The surface this nanobody covers is formed by short strands and their adjoining loops, where hydrophobic side chains lie beside lysines and an aspartate. It belongs to a DUF1840 domain-containing protein from Burkholderiales. Every structure and every effect on binding described here is computed rather than measured.

Target sequence: MLYKFKSKATGDLIMLEPNGRRVLQLIGKSPDPTGIIQPAQMPAAIAALEAAVAQEEAEHKAAEQEAEAKGEKLPPKADTVSLRQRAVPFIDMLRRSEAAGHDVVWGV

Starting nanobody: EVQLVESGGGLVQAGESLRLSCAASGSITKILMMGWYRQPPGKQREGVAAIFHGGMEMYAESVKGRFAISKANAKNTVYLQMNSLRPEDTAVYYCKVIDNDRSYWGQGTQVTVSS

This is the structural model for those sequences.
């Protein structure tokens, strides 16, 4: 199950459903099967994604520092791709689409 | 509030065509998307086709080349032309509209395709 995001400014972006649902929630969109982001909404969406990436990285760094202080190792995050890695292609799509004045859509 | 009325469903033989219509009415602000979803018997609702205010169209892979979406902006109406129908296209078909920031759904129309 996949999200397929389209814009006239870029090639298509495909995400696994959990990843697509996460990025849509972060930008304040319902994880509905169909939706649209207009160019005027893209600056806020990009800012929300960048803030969420920064928060995840700060939390991971703090957890590493606390574990090191206790002489422990954090369990590795099994089989997960960081939010930065998931969000960067979507942020790039939004930046290019905003610059070109084109919507980003998904839904089938 | 926006109300959606679907029509055009029915029983047809495999290989035949149907055209679904969905008219939006009520307190419409700005329709950004009109589209169709379907729920096959015993399965989850899935996307079929969508048309966006900028003219972009999307189709599920299973219907590309057979289904065509279109709209009549003056009537706030979306259409789904369904050609070369197959038994697996049997489902309740739902209209969806995004008006400004709100999503609205129709009540559904049954499409049954017999072999």
């Amino acid at each position: 199950m996949l999200y397929k995001f389209k814009s006239k400014a870029t090639g298509d972006l495909i995400m696994l459903e959990p990843n697509g649902r996460r990025v849509l929630q972060l930008i304040g969109k319902s994880p509905d099967p169909t939706g649209i982001i207009q160019p005027a909404q893209m600056p806020a969406a990009i800012a929300a994604l960048e803030a969420a990436v920064a928060q995840e990285e700060a939390e991971h760094k703090a957890a590493e520092q606390e574990a090191e202080a206790k002489g422990e190792k954090l369990p590795p995050k099994a089989d997960t791709v960081s939010l930065r890695q998931r969000a960067v292609p979507f942020i790039d799509m939004l930046r290019r689409s905003e610059a070109a004045g084109h919507d980003v859509v998904w839904g089938v | 509030e926006v109300q959606l009325v679907e029509s055009g469903g029915g029983l047809v033989q495999a290989g035949e065509s149907l055209r679904l219509s969905c008219a939006a009415s009520g307190s419409i602000t700005k329709i950004l998307m009109m589209g169709w979803y379907r729920q096959p018997p015993g399965k989850q609702r899935e996307g079929v086709a969508a048309i966006f205010h900028g003219g972009m169209e999307m189709y599920a892979e299973s219907v590309k080349g057979r289904f065509a979406i279109s709209k009549a902006n003056a009537k706030n109406t979306v259409y789904l032309q369904m050609n070369s129908l197959r038994p697996e296209d049997t489902a309740v078909y739902y209209c969806k509209v995004i008006d400004n920031d709100r999503s609205y759904w129709g009540q559904g129309t049954q499409v049954t395709v017999s072999s």

Numbering runs sequentially along each chain, without an antibody numbering scheme. Edits always belong to the binder, and each variant is compared with the baseline, the best design so far.

## Variant 1

The pair p.Phe52Ile + p.Ser103Gly is predicted to impair binding severely. Binder Phe52, in CDR2, rests on target Thr34, Ile36 and Val105, while Ser103 in CDR3 only grazes target Asp32. The variant has no reliable pose. Losing the ring is the likelier cause, since isoleucine is hydrophobic but offers no broad, flat face.

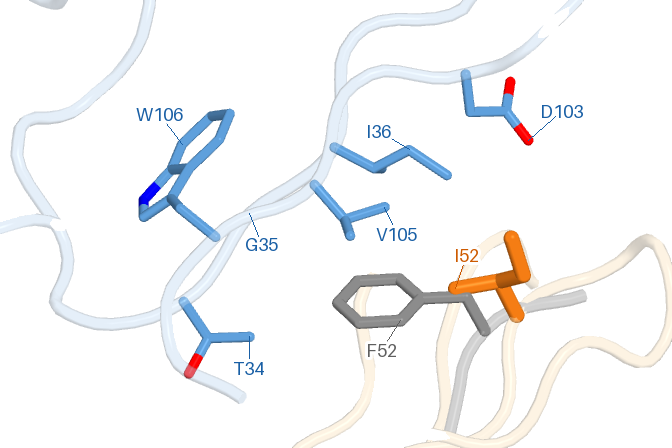
Edit p.Phe52Ile near target Thr34, Ile36 and Val105, with the old side chain gray, the new one orange and target residues blue. Only one of the repeated predictions is pictured each time, with dashes for its possible hydrogen bonds; the discussion ignores those that don't recur across predictions.

## Variant 2

With p.His53Thr + p.Tyr59Met, predicted binding is essentially unchanged. The shorter threonine gives up the hydrogen bond from binder His53 to target Asp103, and residue 59 skims target Val108 before and after. That bond appears to contribute little, and the starting design remains the baseline.

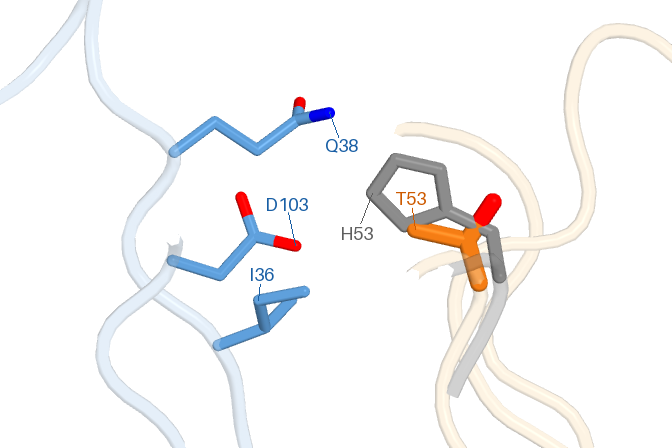
Edit p.His53Thr beside target Ile36, Gln38 and Asp103.

## Variant 3

A design carrying p.Phe52Val + p.Asp101Lys is predicted to bind far more weakly. It cannot be placed with confidence. The charge reversal in CDR3 affects a residue that hardly meets target Gln41, so suspicion falls on valine, probably too small to span target Ile36 and Val105.

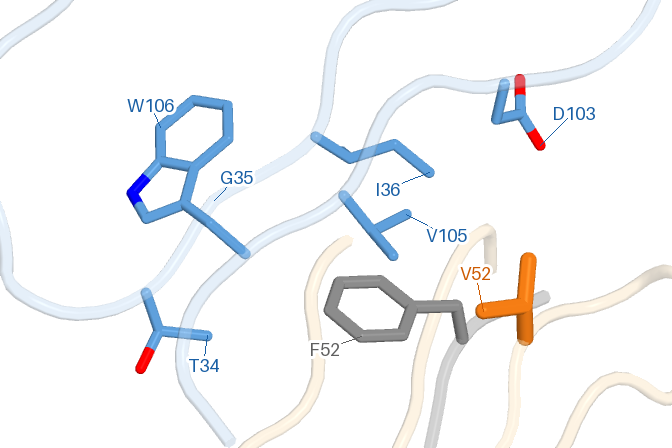
Edit p.Phe52Val among target Thr34, Ile36 and Val105.

## Variant 4

Combining p.Leu32Tyr + p.Phe52Val is predicted to impair binding greatly. Binder Leu32, in CDR1, lies against target Ile36 and Gln38, so both edits disturb the packing around Ile36. No dependable pose emerges, and a ring at 32 evidently does not make up for the one removed at 52.

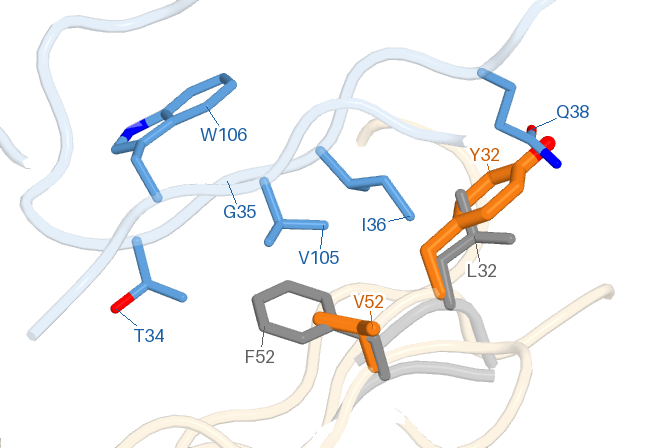
Edits p.Leu32Tyr + p.Phe52Val, overlaid on the earlier pose, near target Ile36, Gln38 and Val105.

## Variant 5

For p.Leu32Tyr + p.Met58Ile + p.Ile98Tyr, the prediction is much weaker binding. In the baseline, binder Met58 reaches target Lys6, Val105, Trp106 and Val108, and Ile98 touches target Thr34. With these positions and Leu32 all reshaped, the pose becomes uncertain and no single edit can be blamed.

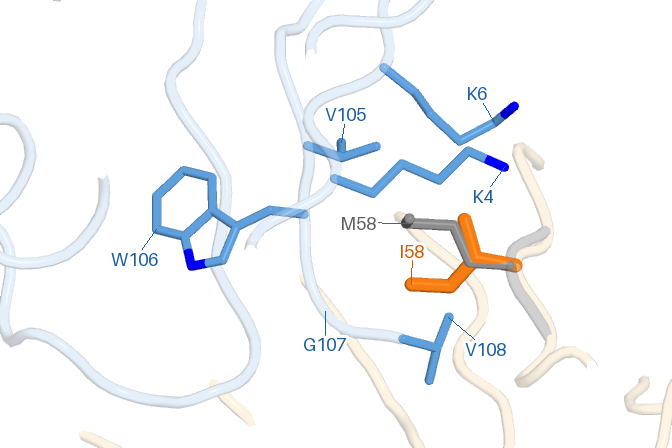
Edit p.Met58Ile, overlaid on the earlier pose, near target Lys6, Val105, Trp106 and Val108.

## Variant 6

The CDR2 edits p.Met56Leu + p.Met58Phe are predicted to improve binding. Leu56 keeps the methionine's contacts with target Lys6, Ser7, Lys8 and Val105. Phe58 retains its predecessor's partners and adds target Lys4 and Gly107. A rigid ring suits a surface of backbone and lysine hydrocarbon stems, so the wider packing plausibly explains the gain, though the edits are not separated. Both enter the baseline.

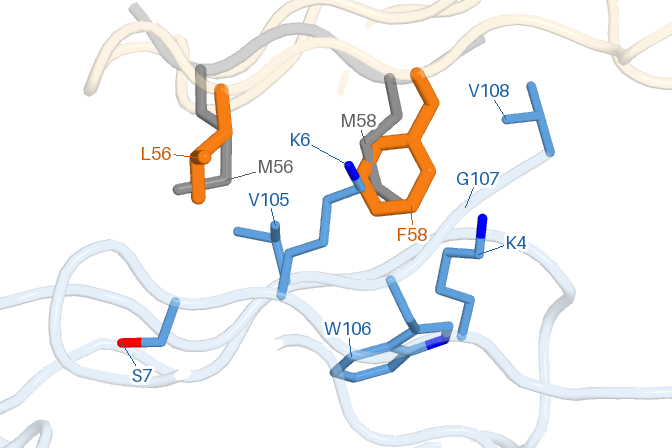
Edits p.Met56Leu + p.Met58Phe against target Lys4, Lys6, Val105 and Trp106.

## Variant 7

With p.His53Arg + p.Leu56Gln + p.Ser103Thr, the nanobody is predicted to bind more tightly. Long, positively charged Arg53 forms a salt bridge with target Asp103 where histidine made a hydrogen bond. Gln56 keeps target Lys6 and Val105 but releases Ser7 and Lys8, and binder Thr103 makes no lasting contact.

Elsewhere, binder Lys30 gains a hydrogen bond to target Gln38, and framework Lys64 no longer sits near the like-charged target Lys4. Better charge matching may underlie the gain. All three edits are carried forward.

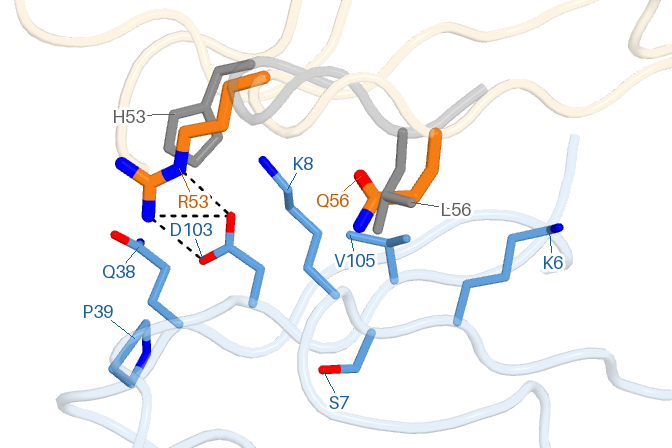
Edits p.His53Arg + p.Leu56Gln near target Lys6, Asp103 and Val105.

## Variant 8

Introducing p.Gly54Tyr + p.Phe58Ile is predicted to impair binding sharply. The variant finds no convincing pose. Isoleucine removes the ring lying over target Val105 through Val108, while tyrosine adds bulk where binder Gly54 just brushes target Lys8. Either could be responsible.

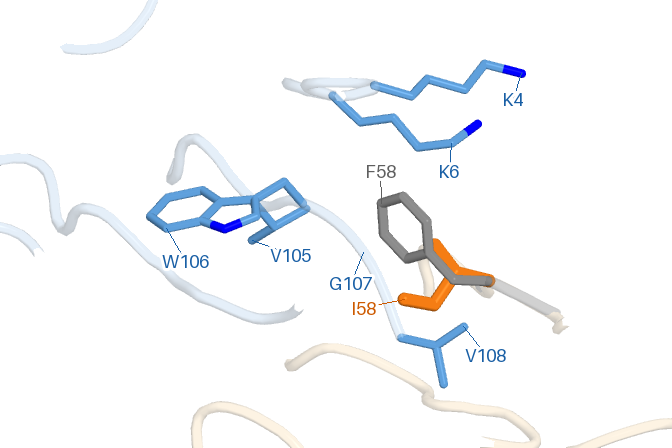
Edit p.Phe58Ile, overlaid on the earlier pose, near target Lys6, Val105 and Trp106.

## Variant 9

The variant p.Leu32Trp + p.Gln56Phe + p.Tyr59Ser is predicted to bind much more weakly. The nanobody moves to a different pose. Trp32 leaves target Ile36 and Gln38 for Leu26, Ala51, Ala52 and Gln55, hydrogen bonding to the Leu26 backbone. Phe56 lands on target Ala47 and Ala51, and Ser59 has no steady partner. New contacts on another surface need not compensate for those abandoned.

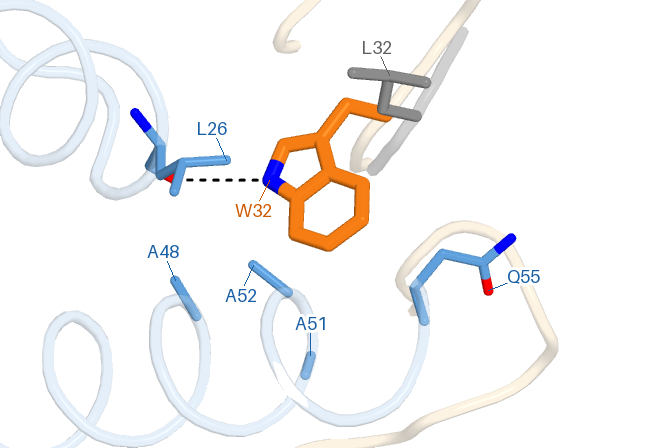
Edit p.Leu32Trp, with the old binder overlaid on the new pose, near target Leu26, Ala51, Ala52 and Gln55.

## Variant 10

Much weaker binding is predicted for p.Arg53Tyr + p.Phe58Leu. Tyrosine cannot form a salt bridge with target Asp103, and leucine has less surface to lay over target Val105 and Trp106. With both features altered, the nanobody has no well-defined placement.

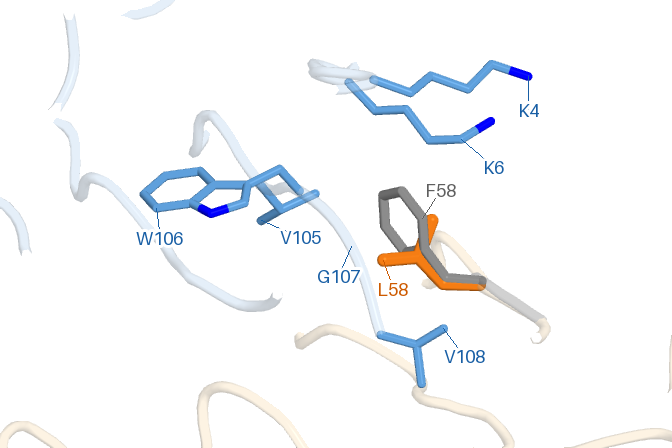
Edit p.Phe58Leu, overlaid on the earlier pose, near target Lys6, Val105 and Trp106.

## Variant 11

Together, p.Arg53His + p.Gln56Leu + p.Phe58Met are predicted to impair binding heavily. All three restore earlier residues, and the nanobody stays on its site. His53 trades the salt bridge with target Asp103 for a hydrogen bond and packing, Met58 loses target Val105, and Leu56 regains target Ser7 and Lys8. Binder Lys30 lets go of target Gln38, and binder Lys64 again approaches target Lys4. Extra packing at 56 apparently cannot offset these changes.

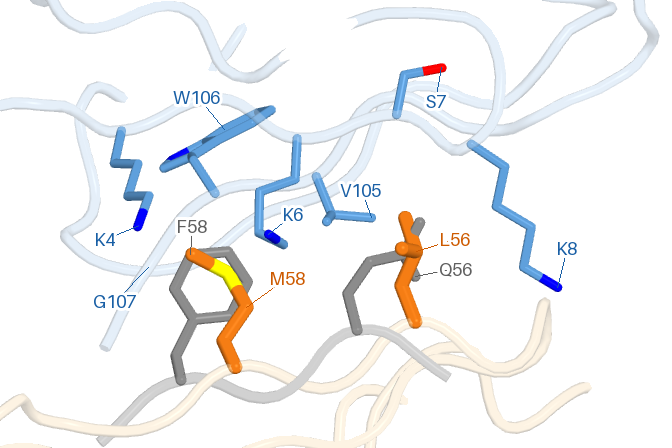
Edits p.Gln56Leu + p.Phe58Met near target Lys6, Ser7, Lys8 and Val105.

## Variant 12

A nanobody with p.Lys30Trp + p.Phe52Ile + p.Phe58Gly is predicted to bind far more weakly. It loses the lysine that bonds to target Gln38 and both rings that meet target Val105. Glycine leaves no side chain at all, and so much missing packing probably explains why no credible pose is found.

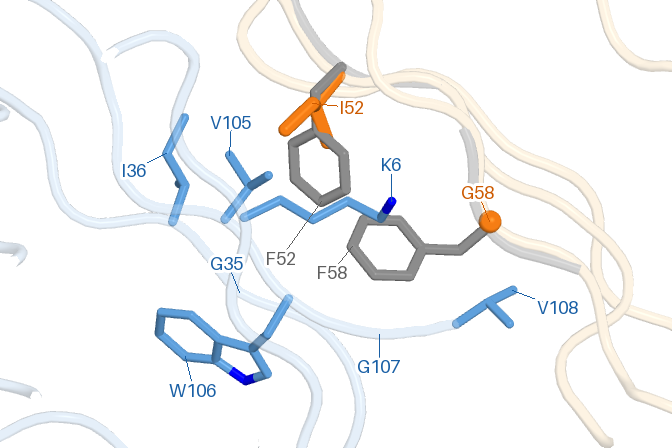
Edits p.Phe52Ile + p.Phe58Gly, overlaid on the earlier pose, near target Ile36, Val105 and Trp106.

## Variant 13

The edits p.Leu32Lys + p.Phe52Met are predicted to impair binding substantially. Lysine brings a charge to a position that faces hydrophobic target Ile36, and flexible methionine replaces the ring on target Gly35, Ile36 and Val105. The pose is unresolved, consistent with this patch preferring firm, nonpolar partners.

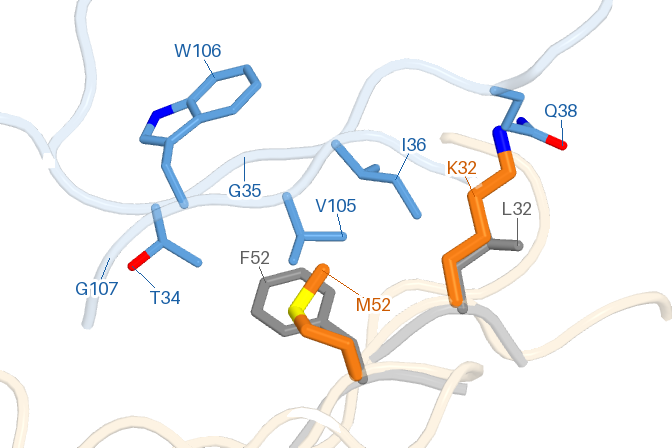
Edits p.Leu32Lys + p.Phe52Met, overlaid on the earlier pose, near target Ile36, Gln38 and Val105.

## Variant 14

With p.Arg53Phe + p.Phe58Leu, predicted binding falls steeply. As in variant 10, the charge facing target Asp103 disappears along with the ring at 58, and no trustworthy pose remains. Because both variants contain Leu58, neither shows what an aromatic residue at 53 would do alone.

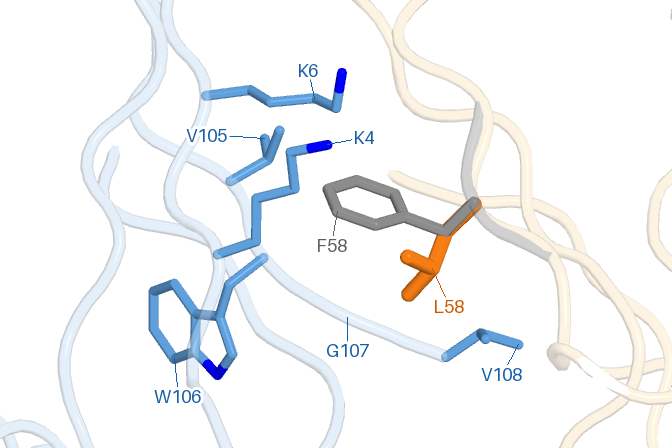
Edit p.Phe58Leu, overlaid on the earlier pose, beside target Val105, Trp106 and Val108.

## Variant 15

The combination p.Phe52Gly + p.Gly54Leu is predicted to bind much more weakly. Glycine strips away the side chain covering target Gly35, Ile36 and Val105, while leucine may crowd the CDR2 loop near target Lys8. The complex cannot be modelled reliably.

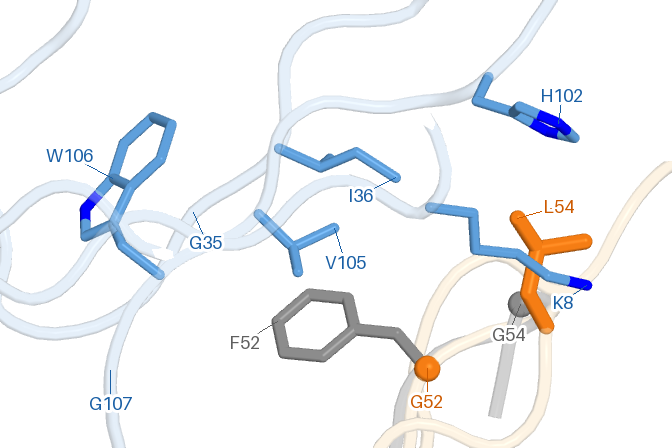
Edits p.Phe52Gly + p.Gly54Leu, overlaid on the earlier pose, near target Lys8, Ile36 and Val105.

## Variant 16

Making p.Lys30Asn + p.Phe52Trp is predicted to improve binding. Trp52 keeps target Gly35, Ile36 and Val105, extends to Thr34, and hydrogen bonds to the backbone of target Gly107. Its indole offers both a larger face and an NH donor that phenylalanine lacks. Binder Glu57 also gains a backbone hydrogen bond to target Lys6.

Against this, Asn30 gives up the bond to target Gln38, framework Tyr37 loses a hydrogen bond to target Thr34, and binder Lys64 is again near target Lys4. Tryptophan is the likelier source of the net gain, and the pair joins the baseline.

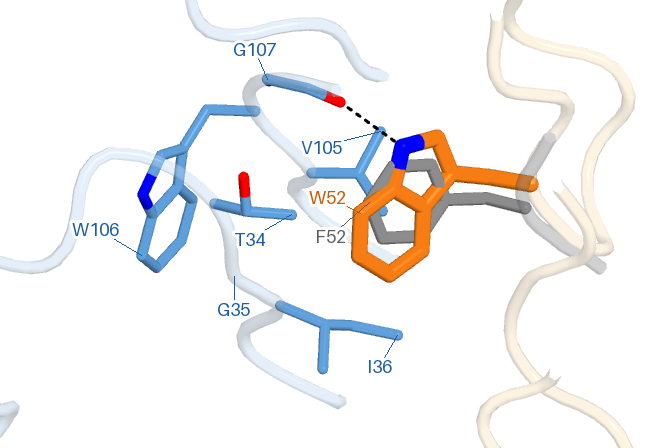
Edit p.Phe52Trp among target Thr34, Ile36, Val105 and Gly107.

## Variant 17

The pair p.Glu57Lys + p.Phe58Ile is predicted to impair binding severely. Binder Glu57 bonds to target Lys6 through the backbone, which lysine could also do, but a positive charge may be unwelcome there. Isoleucine again displaces the ring at 58, and even with Trp52 present the pose is uncertain.

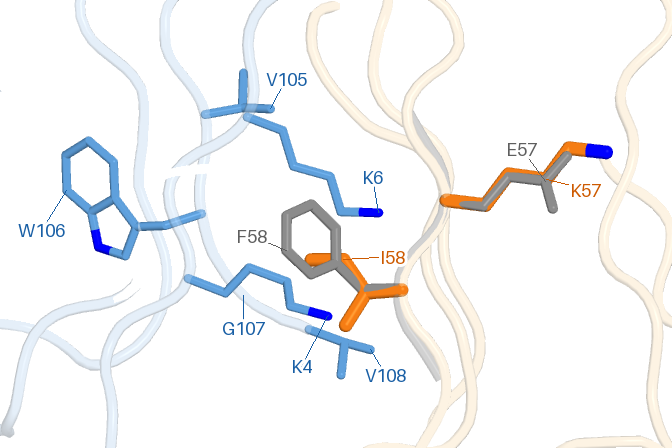
Edits p.Glu57Lys + p.Phe58Ile, overlaid on the earlier pose, near target Lys4, Lys6 and Trp106.

## Variant 18

With p.Trp52Phe + p.Gln56Met + p.Glu57Leu, the nanobody is predicted to bind far more weakly. Phe52 loses target Thr34 and the bond to target Gly107, and Leu57 only brushes target Lys6, without the backbone bond. Binder Tyr37, Ala50 and Phe58 all leave target Val108.

Met56 picks up target Ser7 and Lys8, and Tyr37 returns to target Pro33 and Thr34, but these gains seem insufficient. The result points to the value of backbone hydrogen bonds and of packing around the target's C-terminus.

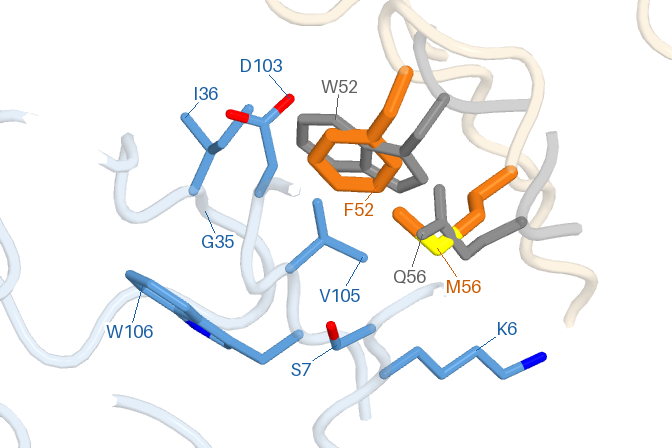
Edits p.Trp52Phe + p.Gln56Met near target Lys6, Ser7, Ile36 and Val105.

## Variant 19

For p.Phe58Asn + p.Tyr59Ser, a large loss of binding is predicted. No firm pose is obtained. Binder Tyr59 scarcely reaches target Val108, so the more probable cause is small, polar asparagine replacing the ring against target Val105 and Trp106.

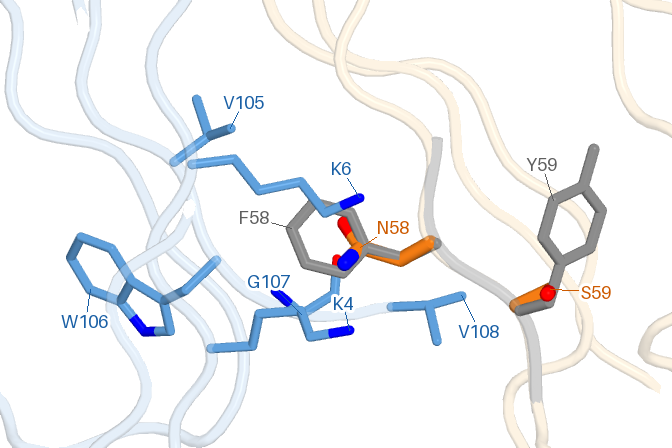
Edits p.Phe58Asn + p.Tyr59Ser, overlaid on the earlier pose, near target Val105, Trp106 and Val108.

## The resulting design

The best design is variant 16, which differs from the start by p.Lys30Asn + p.Phe52Trp + p.His53Arg + p.Met56Gln + p.Met58Phe + p.Ser103Thr. It is predicted to bind far more tightly than the starting nanobody, with a confidently modelled interface.

Final nanobody: EVQLVESGGGLVQAGESLRLSCAASGSITNILMMGWYRQPPGKQREGVAAIWRGGQEFYAESVKGRFAISKANAKNTVYLQMNSLRPEDTAVYYCKVIDNDRTYWGQGTQVTVSS

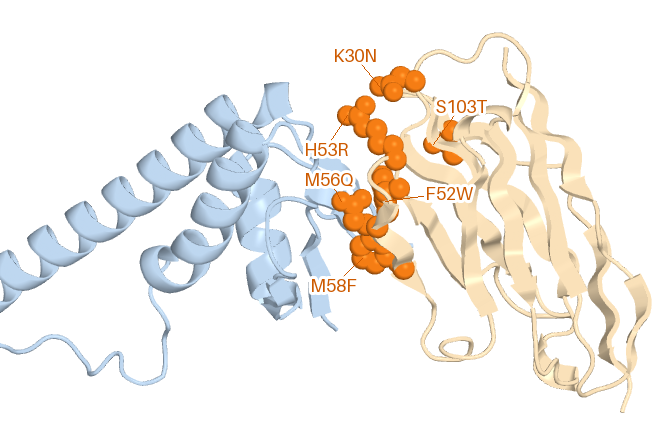
The whole final complex, with the target pale blue, the binder pale orange and side chains that differ from the start as orange spheres.

## What this target wants from a binder

The predictions favor an interface carried by CDR2, with aromatic residues at binder positions 52 and 58 flanking target Val105. Tryptophan at 52 covers target Thr34 through Ile36 and bonds to the Gly107 backbone. Phenylalanine at 58 spreads across target Lys4, Lys6 and Val105 through Val108.

Around this core, they favor arginine at 53, pairing with target Asp103 and hydrogen bonding to Gln38, and leucine at 32 against target Ile36. Binder Glu57 supplies a backbone bond to target Lys6, while Tyr37 and Ala50 pack on target Val108. Position 56 accommodates methionine, leucine or glutamine. Binder Lys64 remains near target Lys4, a possible repulsion that no edit tests directly.

Chiefly to be avoided are nonaromatic residues at 52 and small or branched ones at 58, which always accompany the loss of a reliable pose. Bulky or charged replacements for Leu32, and large side chains at 54, also appear only in variants predicted to bind much more weakly. Since every variant combines edits, these preferences are inferences, best supported where the pattern recurs, at 52 and 58.